# Reshaping a minibinder for a Chryseobacterium sorting domain

The surface this binder covers is a patch of strands and loops where aromatic and other hydrophobic side chains lie among lysines and small polar residues. It belongs to a secretion system C-terminal sorting domain-containing protein from Chryseobacterium.

Target sequence: MAIDDLTWTCYSTLGVNESTKSVQLPIYPNPIKNSEYLYLNKKVNEILIYNSEGRLIKKSNLKSNSILINDLLKGMYFLKTENTTQKFIVN

The starting minibinder has 90 residues: GPPVDEKELIRYVSDAVKRKTGKKPKEVSVLLYEEHVYINVQLEKGVKLSKKDLRKILEDAVKKLGLKLKLKSMVKKPDNFFIIRFTVTN

The two are predicted to dock like this:
């Protein structure tokens, strides 16, 4: 049914996870455009960004609650902090 | 509907990892995006699980749950973090 297809698409962009730690508030904006800052809800000591194939694209060791997204191909990425991973879309 | 029940897959993988290693993963996530299913697994520091063992767990899950998925890649990153990608098949 067409409604099921639309629901699947919306669900797939958010993802589903299960964690032994407290759920992090979503990073934003998501989706994000190049030349924009991606904000976390708290300062962290390290941010790692992986592409969908698992290649490390960007690393920041500056204590911060944000990271500049620039020169990334459109697609899905993972933002990893110490023990938490969130997904975002560049479009 | 979606090509996989994400909660069921997460539960299966989490339970299997616990049986194999003695510890529940810190995080198992499933994301459906386009024609791919992405699975991320974060283990506690010091917990040992090889890519081969995780692959067997995932292939068992695909078979047991009747999923139409083909493994495309699995990478192990520092700090016991795995990124896995499947493609949806007919």
């Amino acid at each position: 049914m067409a409604i099921d297809d639309l629901t699947w698409t919306c669900y797939s962009t958010l993802g589903v996870n299960e964690s032994t730690k407290s759920v992090q508030l979503p990073i934003y904006p998501n989706p994000i455009k190049n030349s924009e800052y991606l904000y976390l809800n708290k300062k962290v000591n390290e941010i790692l960004i992986y592409n969908s194939e698992g290649r490390l694209i960007k690393k920041s060791n500056l204590k911060s609650n944000s990271i500049l997204i620039n020169d990334l191909l459109k697609g899905m990425y993972f933002l990893k902090t110490e023990n938490t991973t969130q997904k975002f879309i560049v479009n | 509907g979606p090509p996989v029940d994400e909660k069921e897959l997460i539960r299966y993988v989490s339970d299997a990892v616990k049986r194999k290693t003695g510890k529940k993963p810190k995080e198992v996530s499933v994301l459906l995006y386009e024609e791919h299913v992405y699975i991320n697994v974060q283990l506690e520091k010091g917990v040992k699980l090889s890519k081969k063992d995780l692959r067997k767990i995932l292939e068992d899950a695909v078979k047991k749950l009747g999923l139409k998925l083909k493994l495309k890649s699995m990478v192990k990153k520092p700090d016991n973090f795995f990124i896995i990608r499947f493609t949806v098949t007919n």

All structures and binding effects here are a model's educated guesses, computed rather than measured. Each candidate makes one or two replacements in the current lead, the best binder so far, and is compared with it.

## 1. E6A/Y38I

Would you expect E6A/Y38I to destabilise the complex?

Prediction: Yes, the complex is likely destabilised. In the starting binder, E6 on the first helix touches target Y11 and V16, while Y38 on the second strand rests against target S52, M76 and F78. Both replacements are smaller, and the model can no longer place the binder reliably. Lost packing is a plausible cause, but either change could be responsible.

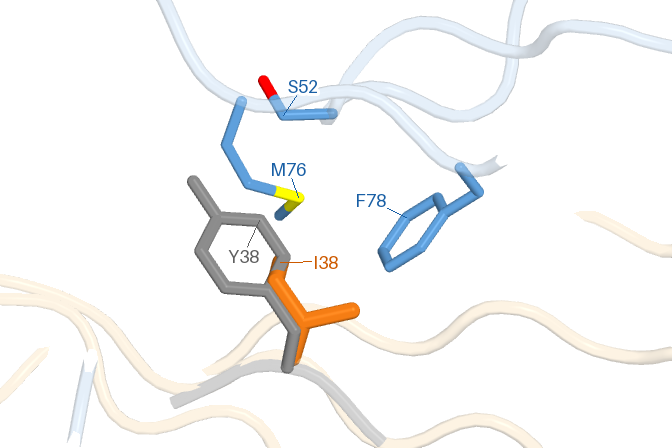
Y38I overlaid on the earlier pose by target S52, M76 and F78, with the old side chain gray, the new one orange and target residues blue. Each close-up shows one of several predicted models, with close polar atoms joined by dashes; some don't hold up in repeat predictions, and the text doesn't count them.

## 2. P2N

May I ask whether P2N is bad news for binding?

Prediction: Neither good nor bad. The binder's P2, in its N-terminal loop, lies against target W8, whereas asparagine finds no lasting partner. Elsewhere, binder E27 gains packing with target T84 and T85. The proline contact seems dispensable, and the starting design remains the current lead.

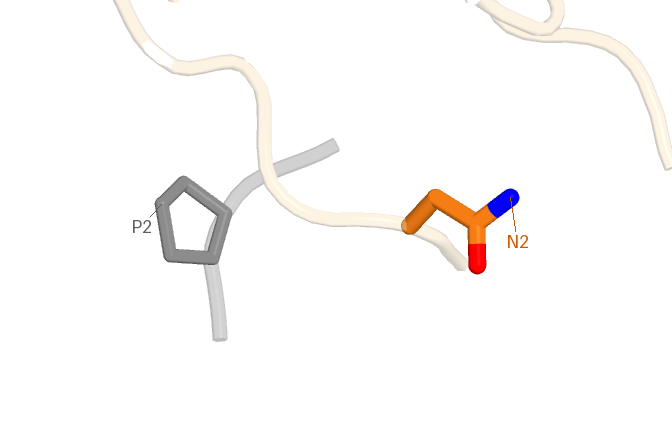
P2N with the old binder laid onto the new pose, and no target residue near enough to draw.

## 3. L31Q/R85K

What's the verdict on L31Q/R85K?

Prediction: Unfavourable, with weaker binding. Binder L31, on the first strand, sits against target M76 and K87, while binder R85, on the fourth, only grazes target S52. The candidate has no dependable pose. A polar glutamine may suit those long carbon chains less well than leucine, though the two replacements cannot be judged separately.

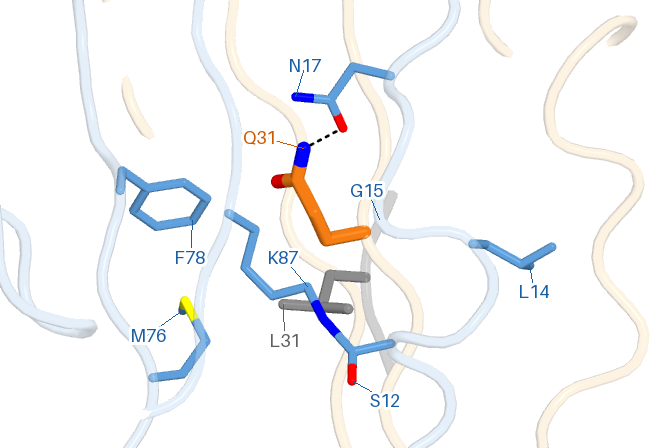
L31Q among target residues including M76, F78 and K87.

## 4. K7R

Is K7R likely to destabilise the complex?

Prediction: No, stability likely stays about the same. Lysine and arginine at this position in the binder's first helix both just brush target V16, and the positive charge is preserved. Binder P2 loses its contact with target W8 at little apparent cost. The current lead stays.

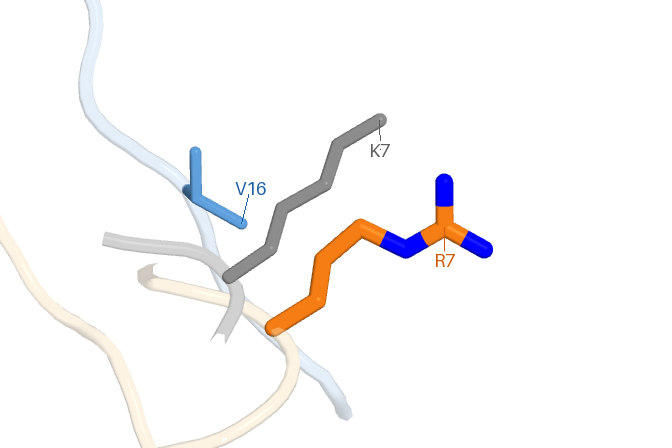
K7R beside target V16.

## 5. Y38P

Is Y38P bad news for binding?

Prediction: Yes, it's bad news. The binder gives up the ring that covers target S52, M76 and F78, and its placement becomes uncertain. Proline also lacks a backbone NH and fits poorly in most strands, so the loss could reflect both missing contact and a disturbed sheet.

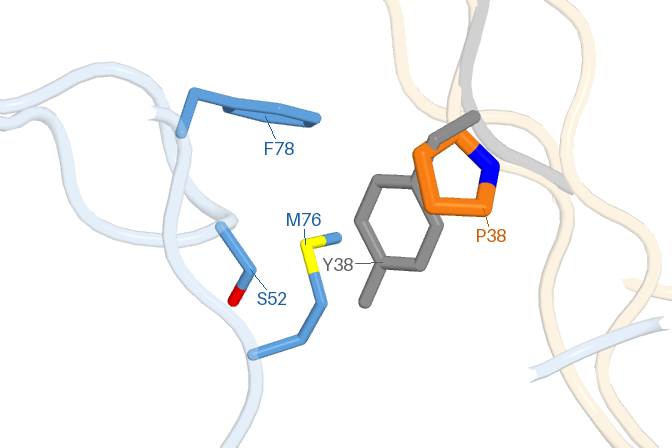
Y38P overlaid on the earlier pose, facing target S52, M76 and F78.

## 6. P2F

What's the verdict on P2F?

Prediction: Neutral, with binding essentially unchanged. Phenylalanine could in principle stack on target W8, which the proline touches, but it makes no steady contact. The pose shifts, and binder S29 loses its hydrogen bond to target K87. With a polar and an aromatic replacement both tolerated, position 2 seems to matter little. The current lead is kept.

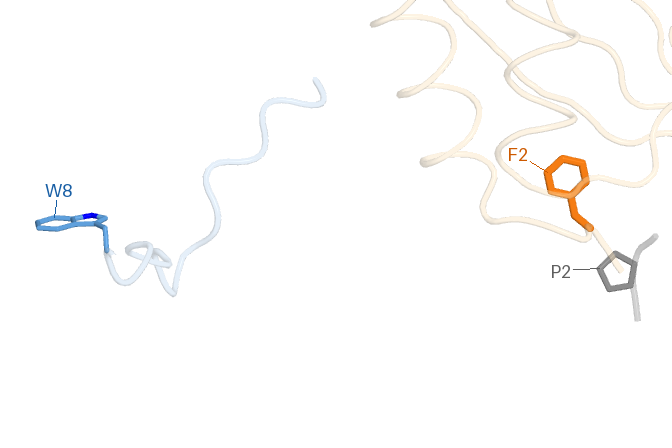
P2F near target W8.

## 7. E27R

Would you expect E27R to destabilise the complex?

Prediction: Yes, it is likely destabilised. E27, on the binder's first strand, hydrogen bonds to target T85, and with arginine the model finds no convincing arrangement. An acceptor has become a longer, positively charged donor, probably a poor match for a surface that carries target K80 and K87.

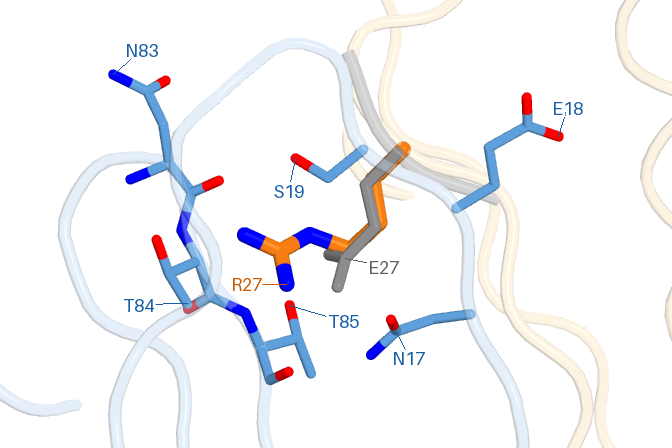
E27R overlaid on the earlier pose, with target residues including N83, T84 and T85.

## 8. L31F

Might L31F be bad news for binding?

Prediction: No, it's good news. Leucine touches target M76 and K87, while phenylalanine keeps only K87. Along the same strand, binder E27 gains a hydrogen bond to target N17 and packing with T84 and T85. A flat ring may lie well along the lysine's carbon chain and help seat the strand, although the contacts alone don't fully explain the gain. L31F joins the current lead.

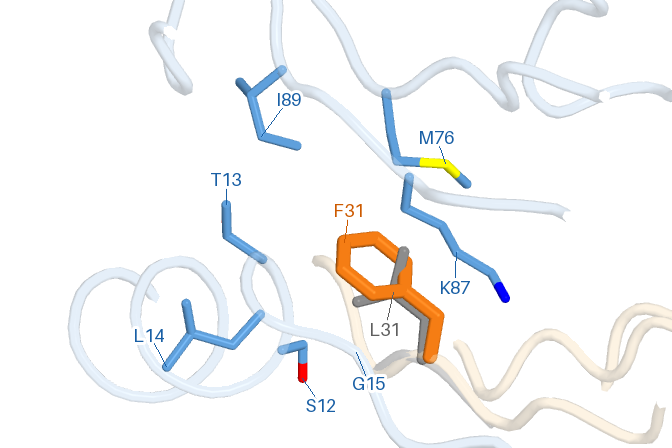
L31F with target residues including M76, K87 and I89.

## 9. Y38I

What's the verdict on Y38I alone?

Prediction: Strongly unfavourable, with much weaker binding. Without the binder's tyrosine against target S52, M76 and F78, no reliable pose emerges. This isolates one of the replacements from candidate 1, now in the presence of F31. Isoleucine is hydrophobic and comfortable in strands, so what it lacks is probably the reach and breadth of the tyrosine.

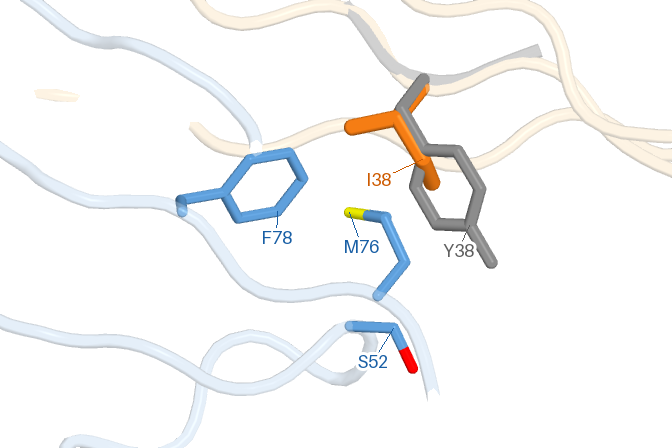
Y38I laid onto the earlier pose next to target S52, M76 and F78.

## 10. E6K/F81Y

Would you expect E6K/F81Y to destabilise the complex?

Prediction: No, the complex is likely stabilised by a large margin. On the binder's fourth strand, Y81 keeps the phenylalanine's packing against target Y50 and K80 and adds a hydrogen bond to target T85. On the helix, E6 touches target V16, but K6 has no regular partner.

The pose shifts, and three more contacts disappear: binder I10 with target V16, binder K24 with target E18, and binder E27 with target N17. That stretch of the target therefore looks less important than the strand surface. The new hydroxyl is an appealing explanation, but neither replacement is tested alone, and both enter the current lead.

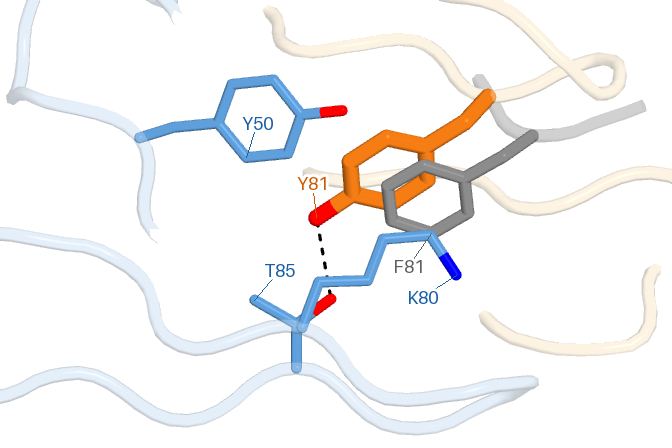
F81Y with target Y50, K80 and T85.

## 11. K6E/Y38W

Is K6E/Y38W bad news for binding?

Prediction: Yes, it's bad news. The binder adopts a different pose, in which W38 lies against target E53 and G54 instead of S52, M76 and F78. The restored E6 forms a salt bridge with target K80, where K6 has no steady contact. Tryptophan may be too bulky for the tyrosine's site, but the charge reversal could also drive the rearrangement.

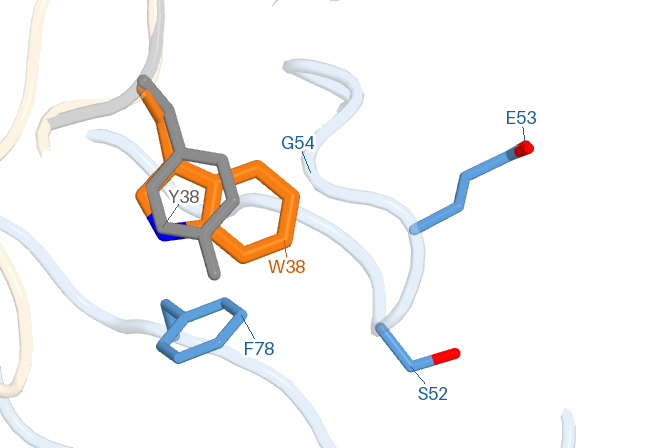
Y38W with the old binder laid onto the new pose, showing target S52, E53, G54 and F78.

## 12. E8I/E27T

What's the verdict on E8I/E27T?

Prediction: Very unfavourable, with far weaker binding. Binder E8, on the first helix, has no stable target contact. Binder E27 lies along target N83, T84 and T85, and hydrogen bonds to both the side chain and backbone of T85. The candidate cannot be placed with confidence. Threonine is probably too short to do the glutamate's job, though E8I may contribute.

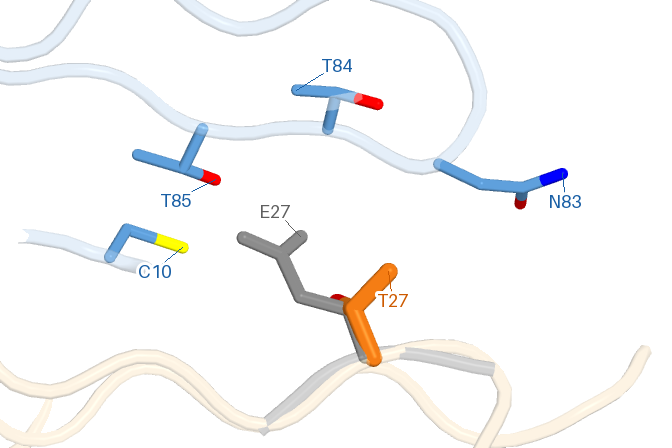
E27T overlaid on the earlier pose near target N83, T84 and T85.

## 13. R11G/S29K

Should we expect R11G/S29K to destabilise the complex?

Prediction: Yes, and probably severely. Binder R11 only skims target V16, and binder S29 only skims target T85, yet the model loses any clear pose. Such light contacts don't explain the result. Glycine may loosen the first helix, or lysine may crowd the first strand's interface and bring unwelcome positive charge.

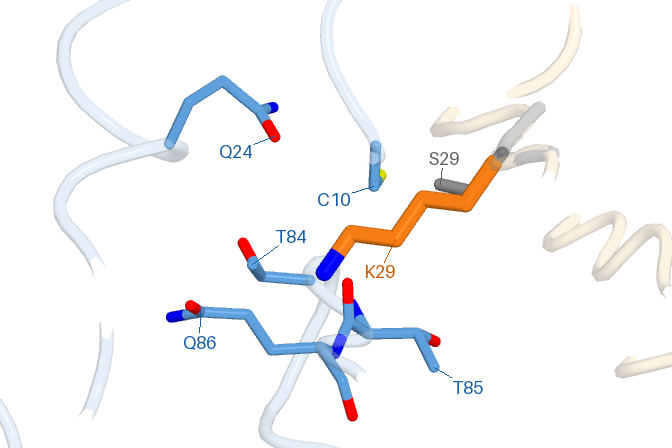
S29K overlaid on the earlier pose, with target residues including T84, T85 and Q86.

## 14. Y81I

May I ask whether Y81I is bad news for binding?

Prediction: Yes, very bad news. The binder's tyrosine packs against target Y50 and K80 and hydrogen bonds to T85. Isoleucine offers neither ring nor hydroxyl, and the pose becomes unreliable. Hydrophobicity alone is apparently not enough here.

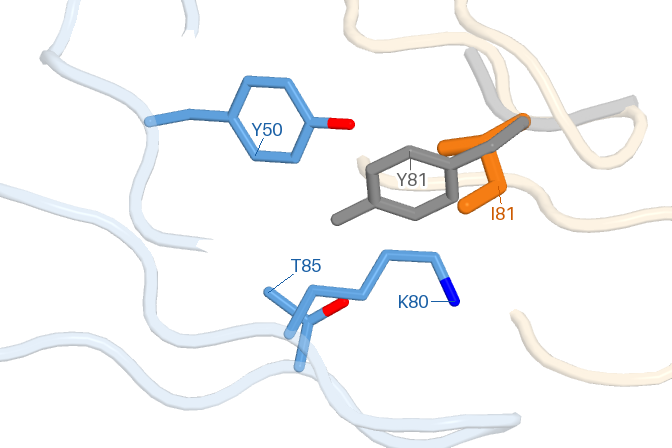
Y81I overlaid on the earlier pose by target Y50, K80 and T85.

## 15. Y81K

What's the verdict on Y81K?

Prediction: Strongly unfavourable, with much weaker binding. Lysine has length and can donate hydrogen bonds, but the model again cannot settle on a pose. Its charge may clash with target K80. Since uncharged isoleucine also fares badly, the shared problem is more likely the loss of the ring against target Y50 and K80, along with the hydroxyl.

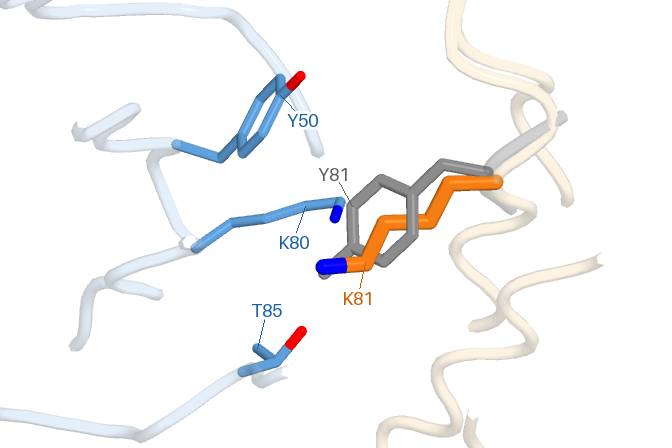
Y81K laid onto the earlier pose beside target Y50, K80 and T85.

## 16. R11L/F31Y

Would you expect R11L/F31Y to destabilise the complex?

Prediction: Yes, it is likely far less stable. In the current lead, binder F31 contacts target F78, T85, Q86 and K87. Tyrosine keeps all but Q86 and hydrogen bonds to the T85 backbone, while L11 gives up the arginine's faint touch on target V16. As the pose shifts, binder K26 gains a hydrogen bond to target N83, and binder N40 meets target T85.

These contacts don't account for so large a drop. Burying a hydroxyl may be costly, or R11 may matter in its own right, since both candidates that replace it do poorly.

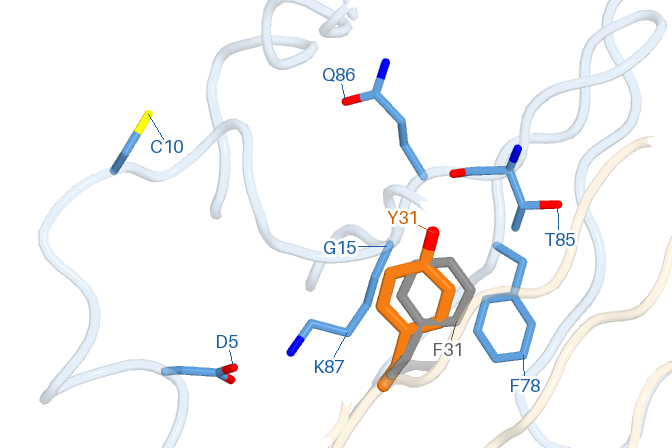
F31Y among target residues including F78, T85, Q86 and K87.

## 17. V88F

Is V88F bad news for binding?

Prediction: Yes, it's bad news. Neither valine nor phenylalanine at this position on the binder's fourth strand holds a steady target contact. The pose shifts and binder E27 gains a salt bridge to target K80, which doesn't explain the decline. The larger ring may disturb the binder's own packing.

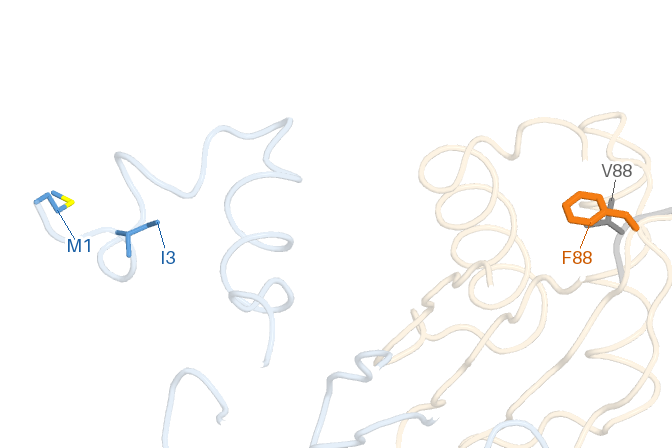
V88F with target M1 and I3.

## 18. K77Q

What's the verdict on K77Q?

Prediction: Favourable, as binding improves. On the binder's third strand, glutamine preserves the lysine's packing against target Y50 and its hydrogen bond to the G54 backbone. With a shift in pose, binder E27 forms a salt bridge to target K80 and binder Y38 hydrogen bonds to the target S52 backbone, while binder N40 leaves target F78.

A neutral amide may fit this site more comfortably than a charge. The salt bridge is unlikely to be the whole story, since it also appears with V88F. K77Q is carried forward.

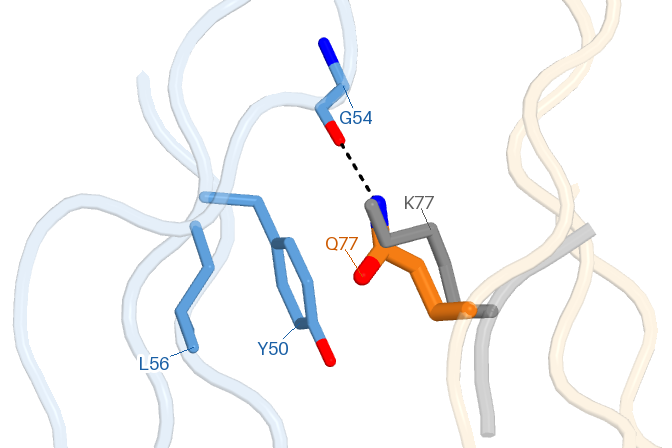
K77Q with target Y50, G54 and L56.

## What this target wants from a binder

The best design overall carries E6K/L31F/K77Q/F81Y. It is predicted to bind far better than the start, with a confidently modelled interface.

Final sequence: GPPVDKKELIRYVSDAVKRKTGKKPKEVSVFLYEEHVYINVQLEKGVKLSKKDLRKILEDAVKKLGLKLKLKSMVKQPDNYFIIRFTVTN

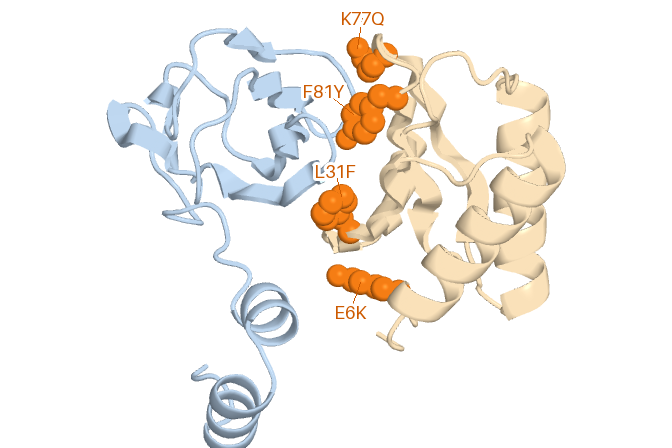
The whole final complex, with the target pale blue, the binder pale orange and side chains that differ from the start as orange spheres.

The predictions favour a binder whose strands lay aromatic rings across the target's strand surface. Binder position 31 does well with phenylalanine against target F78, T85, Q86 and K87. Position 38 prefers tyrosine over target S52, M76 and F78, and position 81 suits tyrosine against target Y50 and K80, with its hydroxyl reaching T85. Binder Y33, on target M76 and I89, and binder I83, on target Y50, G54 and F78, complete the packing, though neither is varied here.

Around these rings, the model favours glutamate at binder position 27, engaging target T85 and K80, and glutamine at 77, beside target Y50 and G54. Untested hydrogen bonds also link binder K26, Q42 and the L32 backbone to target N83, K80 and K87, respectively. The binder's N-terminal contact with target W8 appears optional.

The predictions argue against isoleucine or proline at binder position 38, isoleucine or lysine at 81, arginine at 27 and phenylalanine at 88. Glutamine or tyrosine at 31, tryptophan at 38, threonine at 27, lysine at 29 and replacements of R11 are also suspect, but only as members of pairs. An extra hydrogen bond or salt bridge is no guarantee of better predicted binding, and the rings appear to be what is most worth preserving.